The target is the phosphotransferase system mannitol/fructose-specific IIA domain (Ntr-type) from Betaproteobacteria.

Target sequence: MSLIAELLPPSNVVIDLDASSKKRVFEQAGLLFENNHGIAHSVVFDSLFSRERLGSTGLGQGIAIPHGRIKGLKDAAGAFLRLATPVQFDAPDGRPVNMLFVLLVPEQANERHLQLLSELAQMFSDRDFRERLLDAPDAATIHSLFASWGPHATDERRAAV

Starting minibinder sequence: SVLTPEERRRLVKIEKRRFRALIRATKRLIRSTPDTKNGRALMKGLRKIIKRLKYNKKYATDIEDARQIIGILGNPVKILYKDYLN

Predicted structure:
Amino acid sequence: MSLIAELLPPSNVVIDLDASSKKRVFEQAGLLFENNHGIAHSVVFDSLFSRERLGSTGLGQGIAIPHGRIKGLKDAAGAFLRLATPVQFDAPDGRPVNMLFVLLVPEQANERHLQLLSELAQMFSDRDFRERLLDAPDAATIHSLFASWGPHATDERRAAV
Amino acid sequence: SVLTPEERRRLVKIEKRRFRALIRATKRLIRSTPDTKNGRALMKGLRKIIKRLKYNKKYATDIEDARQIIGILGNPVKILYKDYLN
């Protein structure tokens, strides 16, 4: 199981999220984390928005990795959001975003923070993985895709837990 | 559009040059990063991105896939560095 799958409970996977703007996406993420983890939605929103103002967290190809530090958070937490309609995110390739992985990290977890972001980048660099996430019929399938993902290699570099 | 084999080989060469340029730029960033706890964490993340870039450069066969990979791995370098500074 990947490091990312450990942070992504199935209840934090949302399909067909109805949000019309970047701000609305962050509001919906805040509500999700409040409902599922008890983190005040305004705290989540402010953290995500403040980080986004420093520069877009869009990766390109319809993907974004919004993230932020949360004071008092014990462990990192993730959510995967697949949007009903793509939203403009100021991504470097100019394309709108249709899938997001939202990452919340403890304030003092700099090494883990950077590790998790680099892992997300590696996972989303896999075109087959992106296509399977987009085509997945339900949240359980999406969670399984995150749980089973590994680097593609021909020998000892096959998929790993 | 349909490409001749010669056109395809030329475009693959261009994408491999772009992979090399991104790898070099990322290595330069590692070399300029202070040897502190946070600097070592940044370098570790950047080294993982370099490994992925090298793998995908070596096994690149699809031009569009290569372009997508270069973008998706290059943008996180900027994101990680921004987070390191802040």

All structures and effects on binding described here are computed predictions, not measurements.

## Mutant 1: L80S

The edit L80S replaces a leucine in binder helix 3 that rests against target Leu114 and Leu117. The model suggests that it leaves affinity for the target far lower than before. No reliable bound arrangement emerges, probably because serine is too small and polar to cover this hydrophobic patch. The starting design is retained.

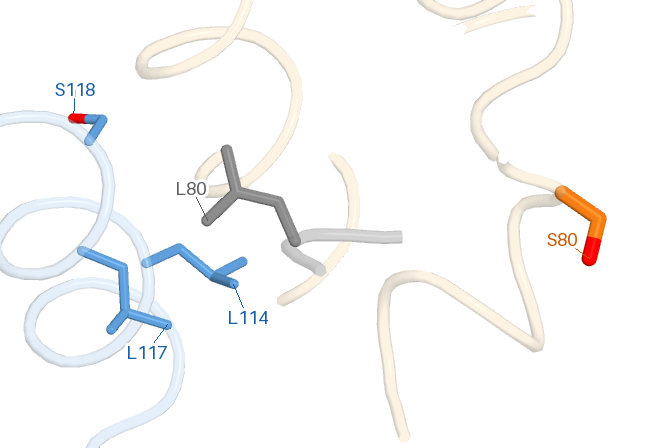
L80S, overlaid on the earlier design's pose near target Leu114, Leu117 and Ser118, with the old side chain gray, the new one orange and target residues blue. Dashes in these pictures mark polar contacts in a single prediction; a bond that most other predictions lack is treated as absent in the text.

## Mutant 2: K44Q

Lys44, in binder helix 2, forms a salt bridge with target Glu111. According to the prediction, K44Q makes the binder about as good at holding the target as before. Glutamine finds no lasting partner, and binder Leu73 loses contact with target Ala121. The bridge seems to contribute little, as is common for charge pairs that compete with water. Lys44 stays.

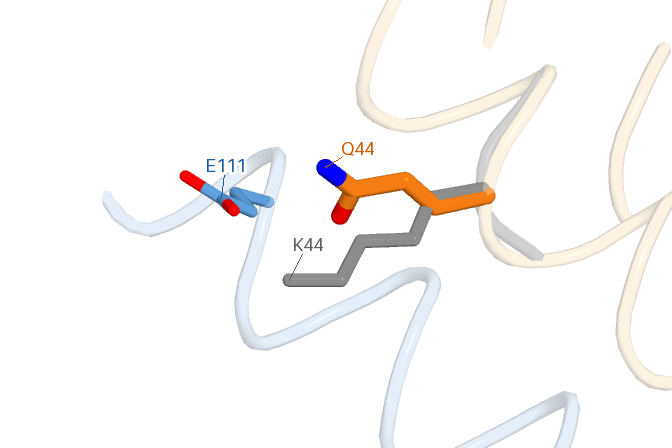
K44Q beside target Glu111.

## Mutant 3: I69K

Ile69, in binder helix 3, lies against target Ser125. The binder bearing I69K is predicted to stick to the target far better than the best design so far. Lysine keeps that contact and hydrogen-bonds to the Ser125 backbone. Elsewhere, the backbone of binder Gly45 gains a hydrogen bond to target Ser118, while binder Arg52 loses its bond to Ser125 and binder Asn38 its packing against target Asn110.

The new bonds need not be the cause: a long, flexible side chain without isoleucine's branch next to the backbone may simply suit this helical site better. I69K is carried forward.

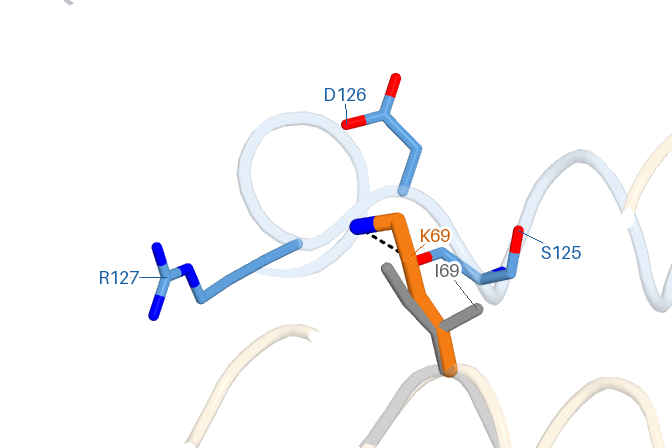
I69K with target Ser125, Asp126 and Arg127.

## Mutant 4: L80P and D83P

Both edits fall in binder helix 3, where Leu80 touches target Leu114 and Leu117. Binder Asp83 forms a salt bridge with target Arg51, hydrogen bonds with His67 and His113, and a backbone hydrogen bond with Arg69. The model suggests that L80P and D83P together leave affinity far lower, and the binder cannot be placed with confidence. Proline lacks the amide hydrogen that a helix needs, so the pair probably distorts this segment, although the share of each edit is unknown. Neither is kept.

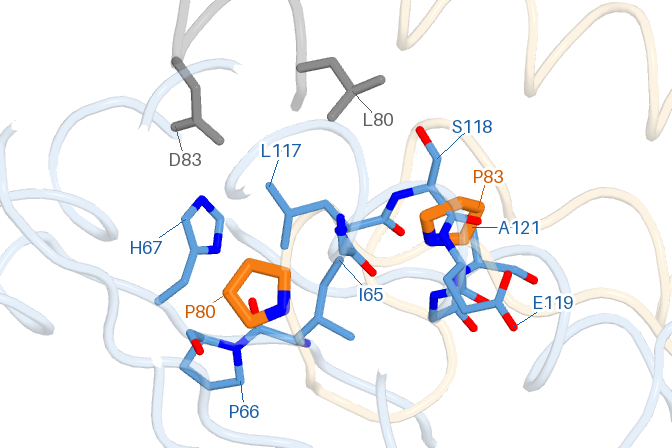
L80P and D83P, overlaid on the earlier design's pose, with target residues including Ile65, His67, Leu117 and Ala121.

## Mutant 5: L80V

L80V puts valine in place of the binder leucine that meets target Leu114 and Leu117. According to the prediction, it makes the binder much worse at holding the target. Valine still touches both leucines, while binder Lys82 trades its contact with target Arg51 for a hydrogen bond to the backbone of target Leu54. These contacts hardly explain so large a loss. The shorter valine may fill the patch less completely, and it is also a poorer helix former. Leu80 is retained.

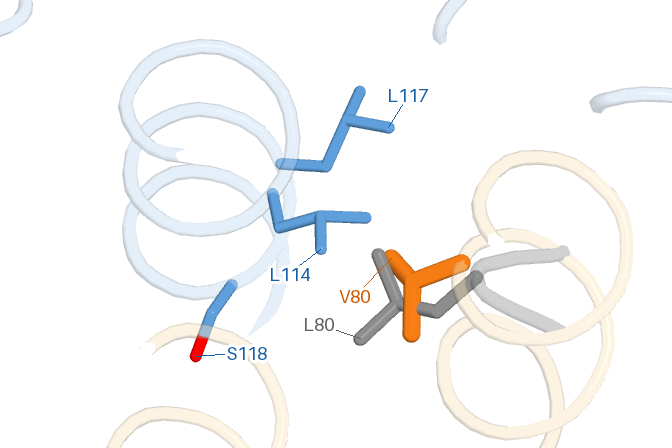
L80V with target Leu114, Leu117 and Ser118.

## Mutant 6: G45Q and K82I

Gly45, in binder helix 2, hydrogen-bonds through its backbone to target Ser118, and Lys82, in helix 3, leans on target Arg51 and Leu54. The binder bearing G45Q and K82I is expected to stick better than the best design so far. Gln45 reaches target Leu114, Gln115 and Ser118 and hydrogen-bonds to the serine, while Ile82 keeps the lysine's neighbors. Filling the space left by glycine is a plausible benefit, but the effects of the two edits cannot be separated. Both are carried forward.

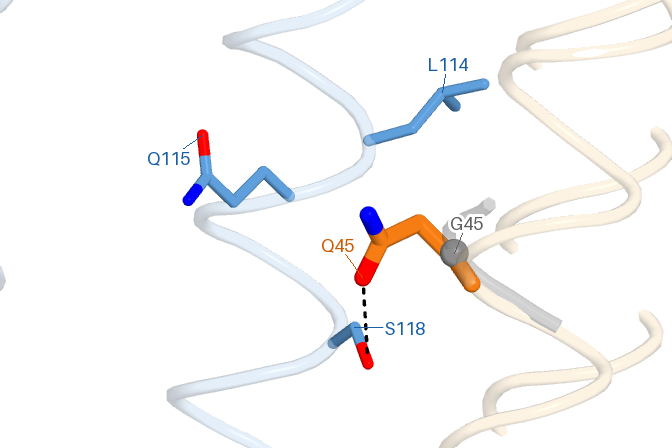
G45Q with target Leu114, Gln115 and Ser118.

## Mutant 7: Y59H

Tyr59, in binder helix 2, only grazes target Arg158. The model suggests that Y59H leaves affinity about where it was. Histidine makes no persistent contact with the target, so this peripheral position probably contributes little with either ring. The edit is not adopted.

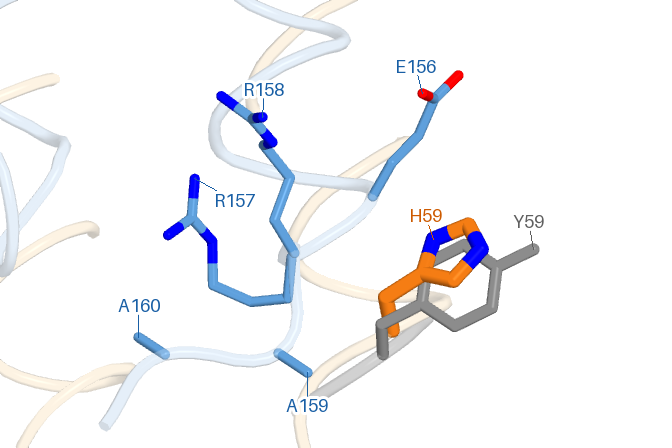
Y59H with the target segment from Glu156 to Ala160.

## Mutant 8: P76G

Pro76, in binder helix 3, sits against target Leu59 and Ala121. According to the prediction, P76G makes the binder better at holding the target. Glycine only brushes those residues, but binder Leu80 now also touches target Ser118, and binder Asp83 reaches target Leu117. Removing the rigid proline ring may let the following turns of the helix settle more closely onto the target, outweighing the local loss of packing. P76G is carried forward.

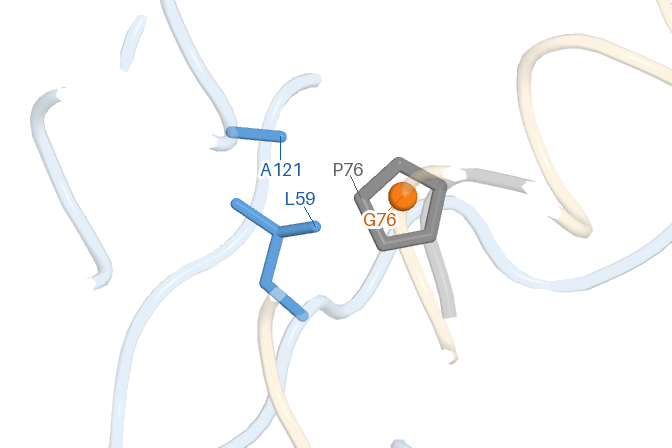
P76G with target Leu59 and Ala121.

## Mutant 9: I82R and N86F

Binder Ile82 contacts target Arg51 and Leu54, and Asn86, at the binder's C terminus, also meets Leu54. The binder bearing I82R and N86F is predicted to stick about as well as the best design so far. Arg82 keeps both neighbors, adds target Gly55 and hydrogen-bonds to the Leu54 backbone, but brings its positive charge close to that of Arg51. Phe86 remains on Leu54. Repulsion may offset the added contacts, or both positions may matter little. Neither edit is kept.

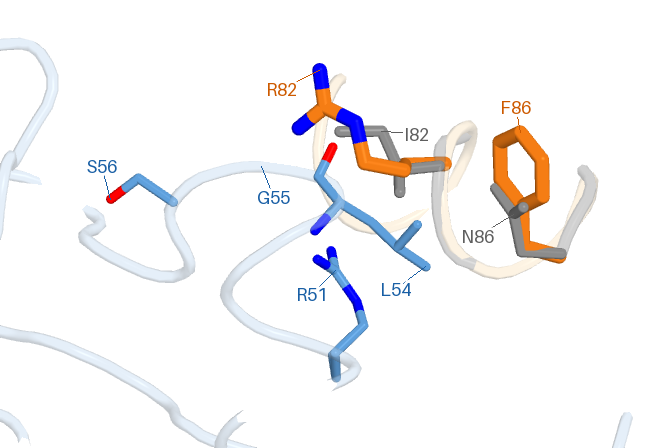
I82R and N86F with target Arg51, Leu54, Gly55 and Ser56.

## Mutant 10: D62G

Asp62, in the loop between binder helices 2 and 3, forms a salt bridge with target Arg127. The model suggests that D62G leaves affinity essentially unchanged. Glycine has no stable contact, and binder Lys69 no longer packs against target Ser125. However, binder Thr61 gains a hydrogen bond to Arg127, and binder Ile49 and Leu73 meet target Gln122 and Ala121, respectively. These adjustments may compensate for the lost bridge. Asp62 stays.

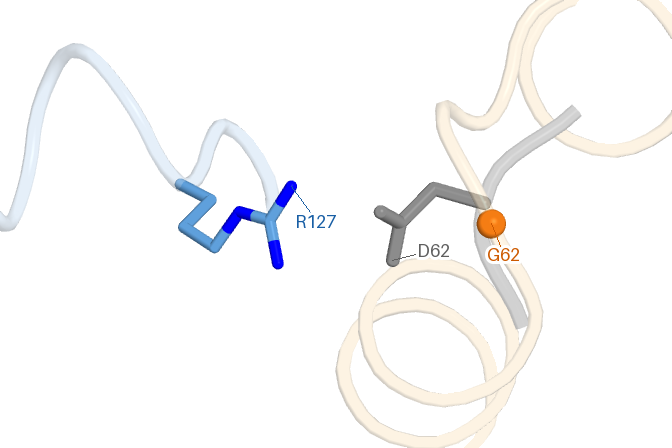
D62G beside target Arg127.

## Mutant 11: N75D

Asn75, in binder helix 3, touches target Leu59 and Pro92 and hydrogen-bonds to the Leu59 backbone. According to the prediction, N75D makes the binder no better or worse at holding the target. Aspartate preserves the packing but not the hydrogen bond, which suggests that the shape shared by the two residues matters more than that bond. Asn75 is retained.

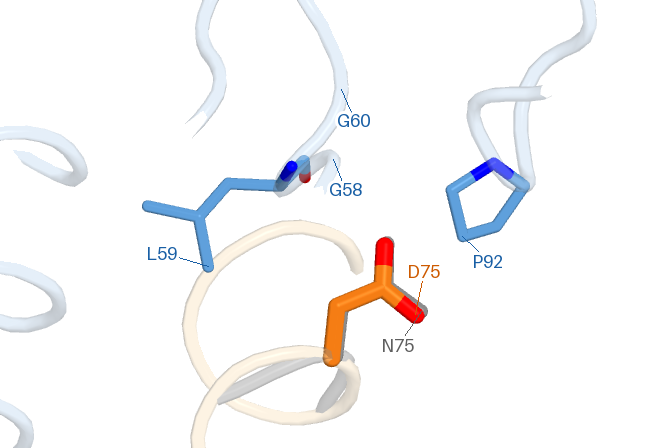
N75D with target Gly58, Leu59, Gly60 and Pro92.

## Mutant 12: D83L

Binder Asp83 pairs with the charge of target Arg51, hydrogen-bonds to target His67 and His113, and touches target Leu117. The binder bearing D83L is expected to stick roughly as well as the best design so far. Leucine gives up the polar interactions and lies against target His113 and Leu114. Binder Leu42 also gains contact with Leu114, while binder Ile82 loses contact with Arg51. Since the site borders both polar and hydrophobic surface, nonpolar packing may substitute for the polar network. Asp83 stays.

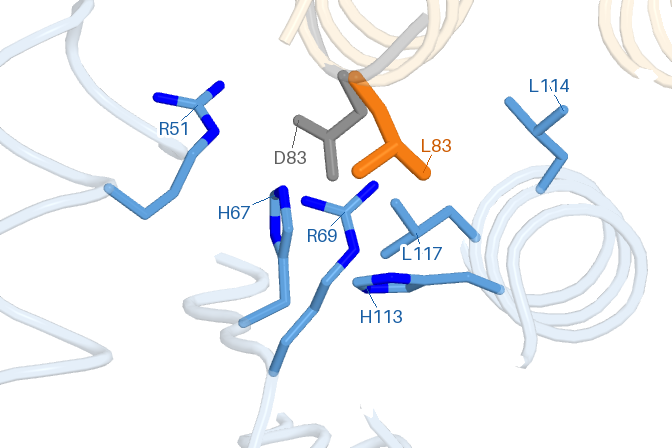
D83L with target Arg51, His67, Arg69, His113, Leu114 and Leu117.

## Mutant 13: A41K

Ala41, in binder helix 2, rests on target Glu111. The model suggests that A41K leaves affinity much as it was. Lysine touches Glu111 without forming a salt bridge, and binder Asp83 loses contact with target Leu117. Merely placing an opposite charge near this glutamate appears to bring no advantage. The edit is not kept.

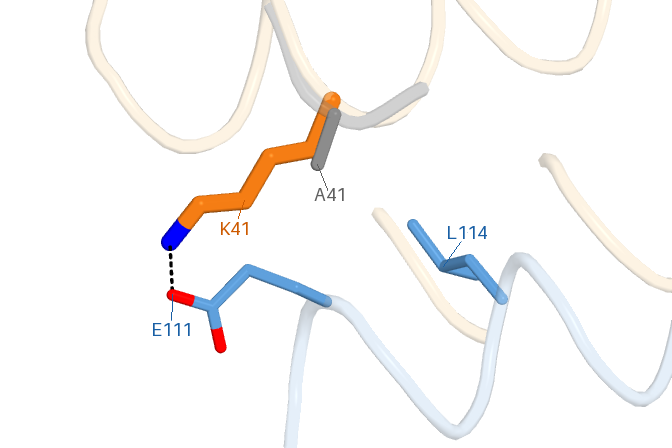
A41K with target Glu111 and Leu114.

## Mutant 14: K69M

Binder Lys69 lies along target Ser125 and hydrogen-bonds to its backbone. According to the prediction, K69M makes little difference to how well the binder holds the target. Methionine keeps the packing without the bond, while binder Arg52 regains its hydrogen bond to Ser125 and loses contact with target Pro151. Lysine's charge thus seems dispensable, either because a long, flexible chain suffices or because Arg52 compensates. Lys69 is retained.

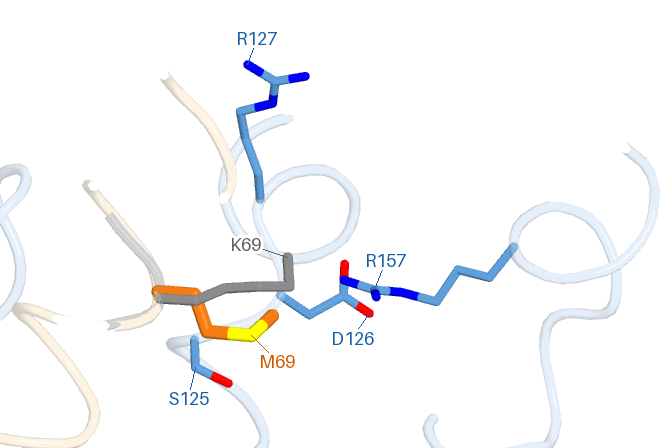
K69M with target Ser125, Asp126, Arg127 and Arg157.

## Mutant 15: I82M

I82M exchanges the binder isoleucine next to target Arg51 and Leu54 for an unbranched hydrophobic residue. The binder bearing it is predicted to stick about as well as the best design so far. Methionine meets the same residues, suggesting that this site does not demand a particular shape. Ile82 stays.

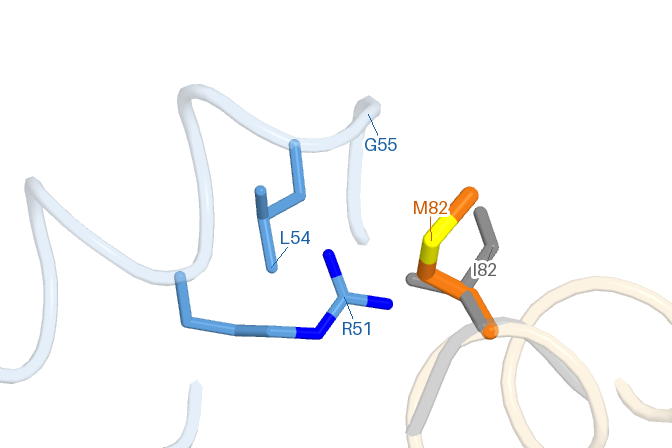
I82M with target Arg51, Leu54 and Gly55.

## Mutant 16: I82E

I82E introduces a negative charge where binder Ile82 touches target Arg51 and Leu54. The model suggests that affinity remains about where it was. Glutamate forms a salt bridge with Arg51 in place of the earlier packing. Binder Asn38 gains a hydrogen bond to target Asn110, and binder Asp83 loses contact with target Leu117. The bridge may only repay the lost packing and the cost of removing water from the charges. The edit is not adopted.

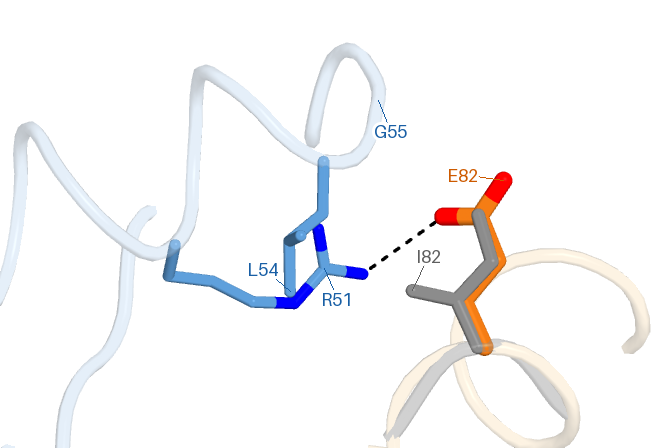
I82E with target Arg51, Leu54 and Gly55.

## Mutant 17: K69R

K69R preserves the positive charge of binder Lys69, which contacts target Ser125 and bonds to its backbone. According to the prediction, the binder is no better or worse at holding the target. Arginine lies against Ser125 without the hydrogen bond, as methionine does, supporting the inference that reach and flexibility matter most here. Lys69 stays.

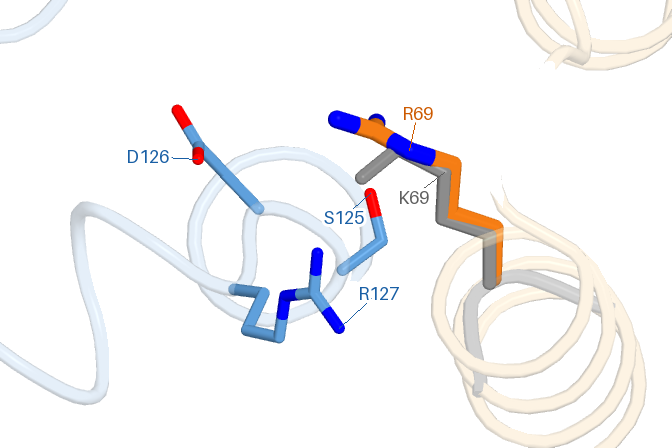
K69R with target Ser125, Asp126 and Arg127.

## Final design and target preferences

The best design overall is mutant 8, which carries G45Q, I69K, P76G and K82I. Its interface is modelled with confidence, and it is predicted to bind far better than the starting design.

Final binder sequence: SVLTPEERRRLVKIEKRRFRALIRATKRLIRSTPDTKNGRALMKQLRKIIKRLKYNKKYATDIEDARQKIGILGNGVKILYIDYLN

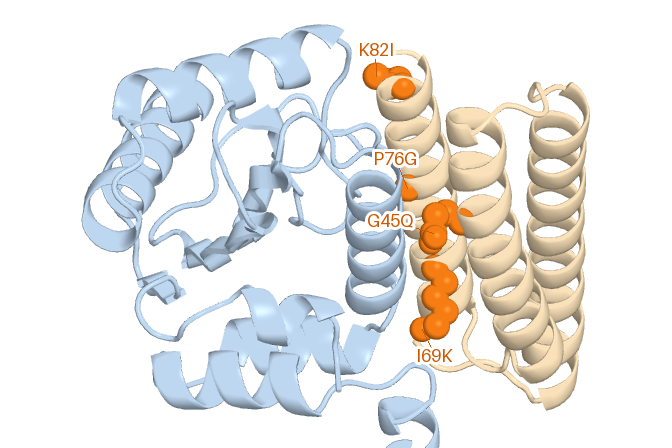
The final complex, with the target pale blue, the binder pale orange and side chains that differ from the start as orange spheres.

Binder helix 3 carries most of the modelled interface. Its Leu80 covers target Leu114, Leu117 and Ser118, and the predictions strongly favor leucine here over serine or valine. Binder Ile72, near target Leu59 and Phe124, and binder Ile79, on target Thr57 and Ile65, extend this hydrophobic face. Binder Asp65 and Gln68 add polar links to target Arg127 and to target Gln61 and Arg130, respectively. No mutant tests these last four binder positions.

The predictions also favor a long, flexible side chain at binder position 69, where lysine, methionine and arginine perform alike, and glycine over proline at position 76. Glutamine at position 45, facing target Leu114, Gln115 and Ser118, is favored in combination with Ile82. The tolerance of position 82 for varied side chains points toward the glutamine as the source of that gain, without establishing it.

Binder position 83 accepts either aspartate's polar network or leucine's packing, and the edits tried at positions 41, 44, 59, 62, 75 and 86 barely move predicted affinity. Adding or removing an individual salt bridge seems to count for little. Overall, the predictions favor a helix 3 that lies closely along the target's hydrophobic surface, and they argue against shrinking Leu80 or placing prolines in the turns around it.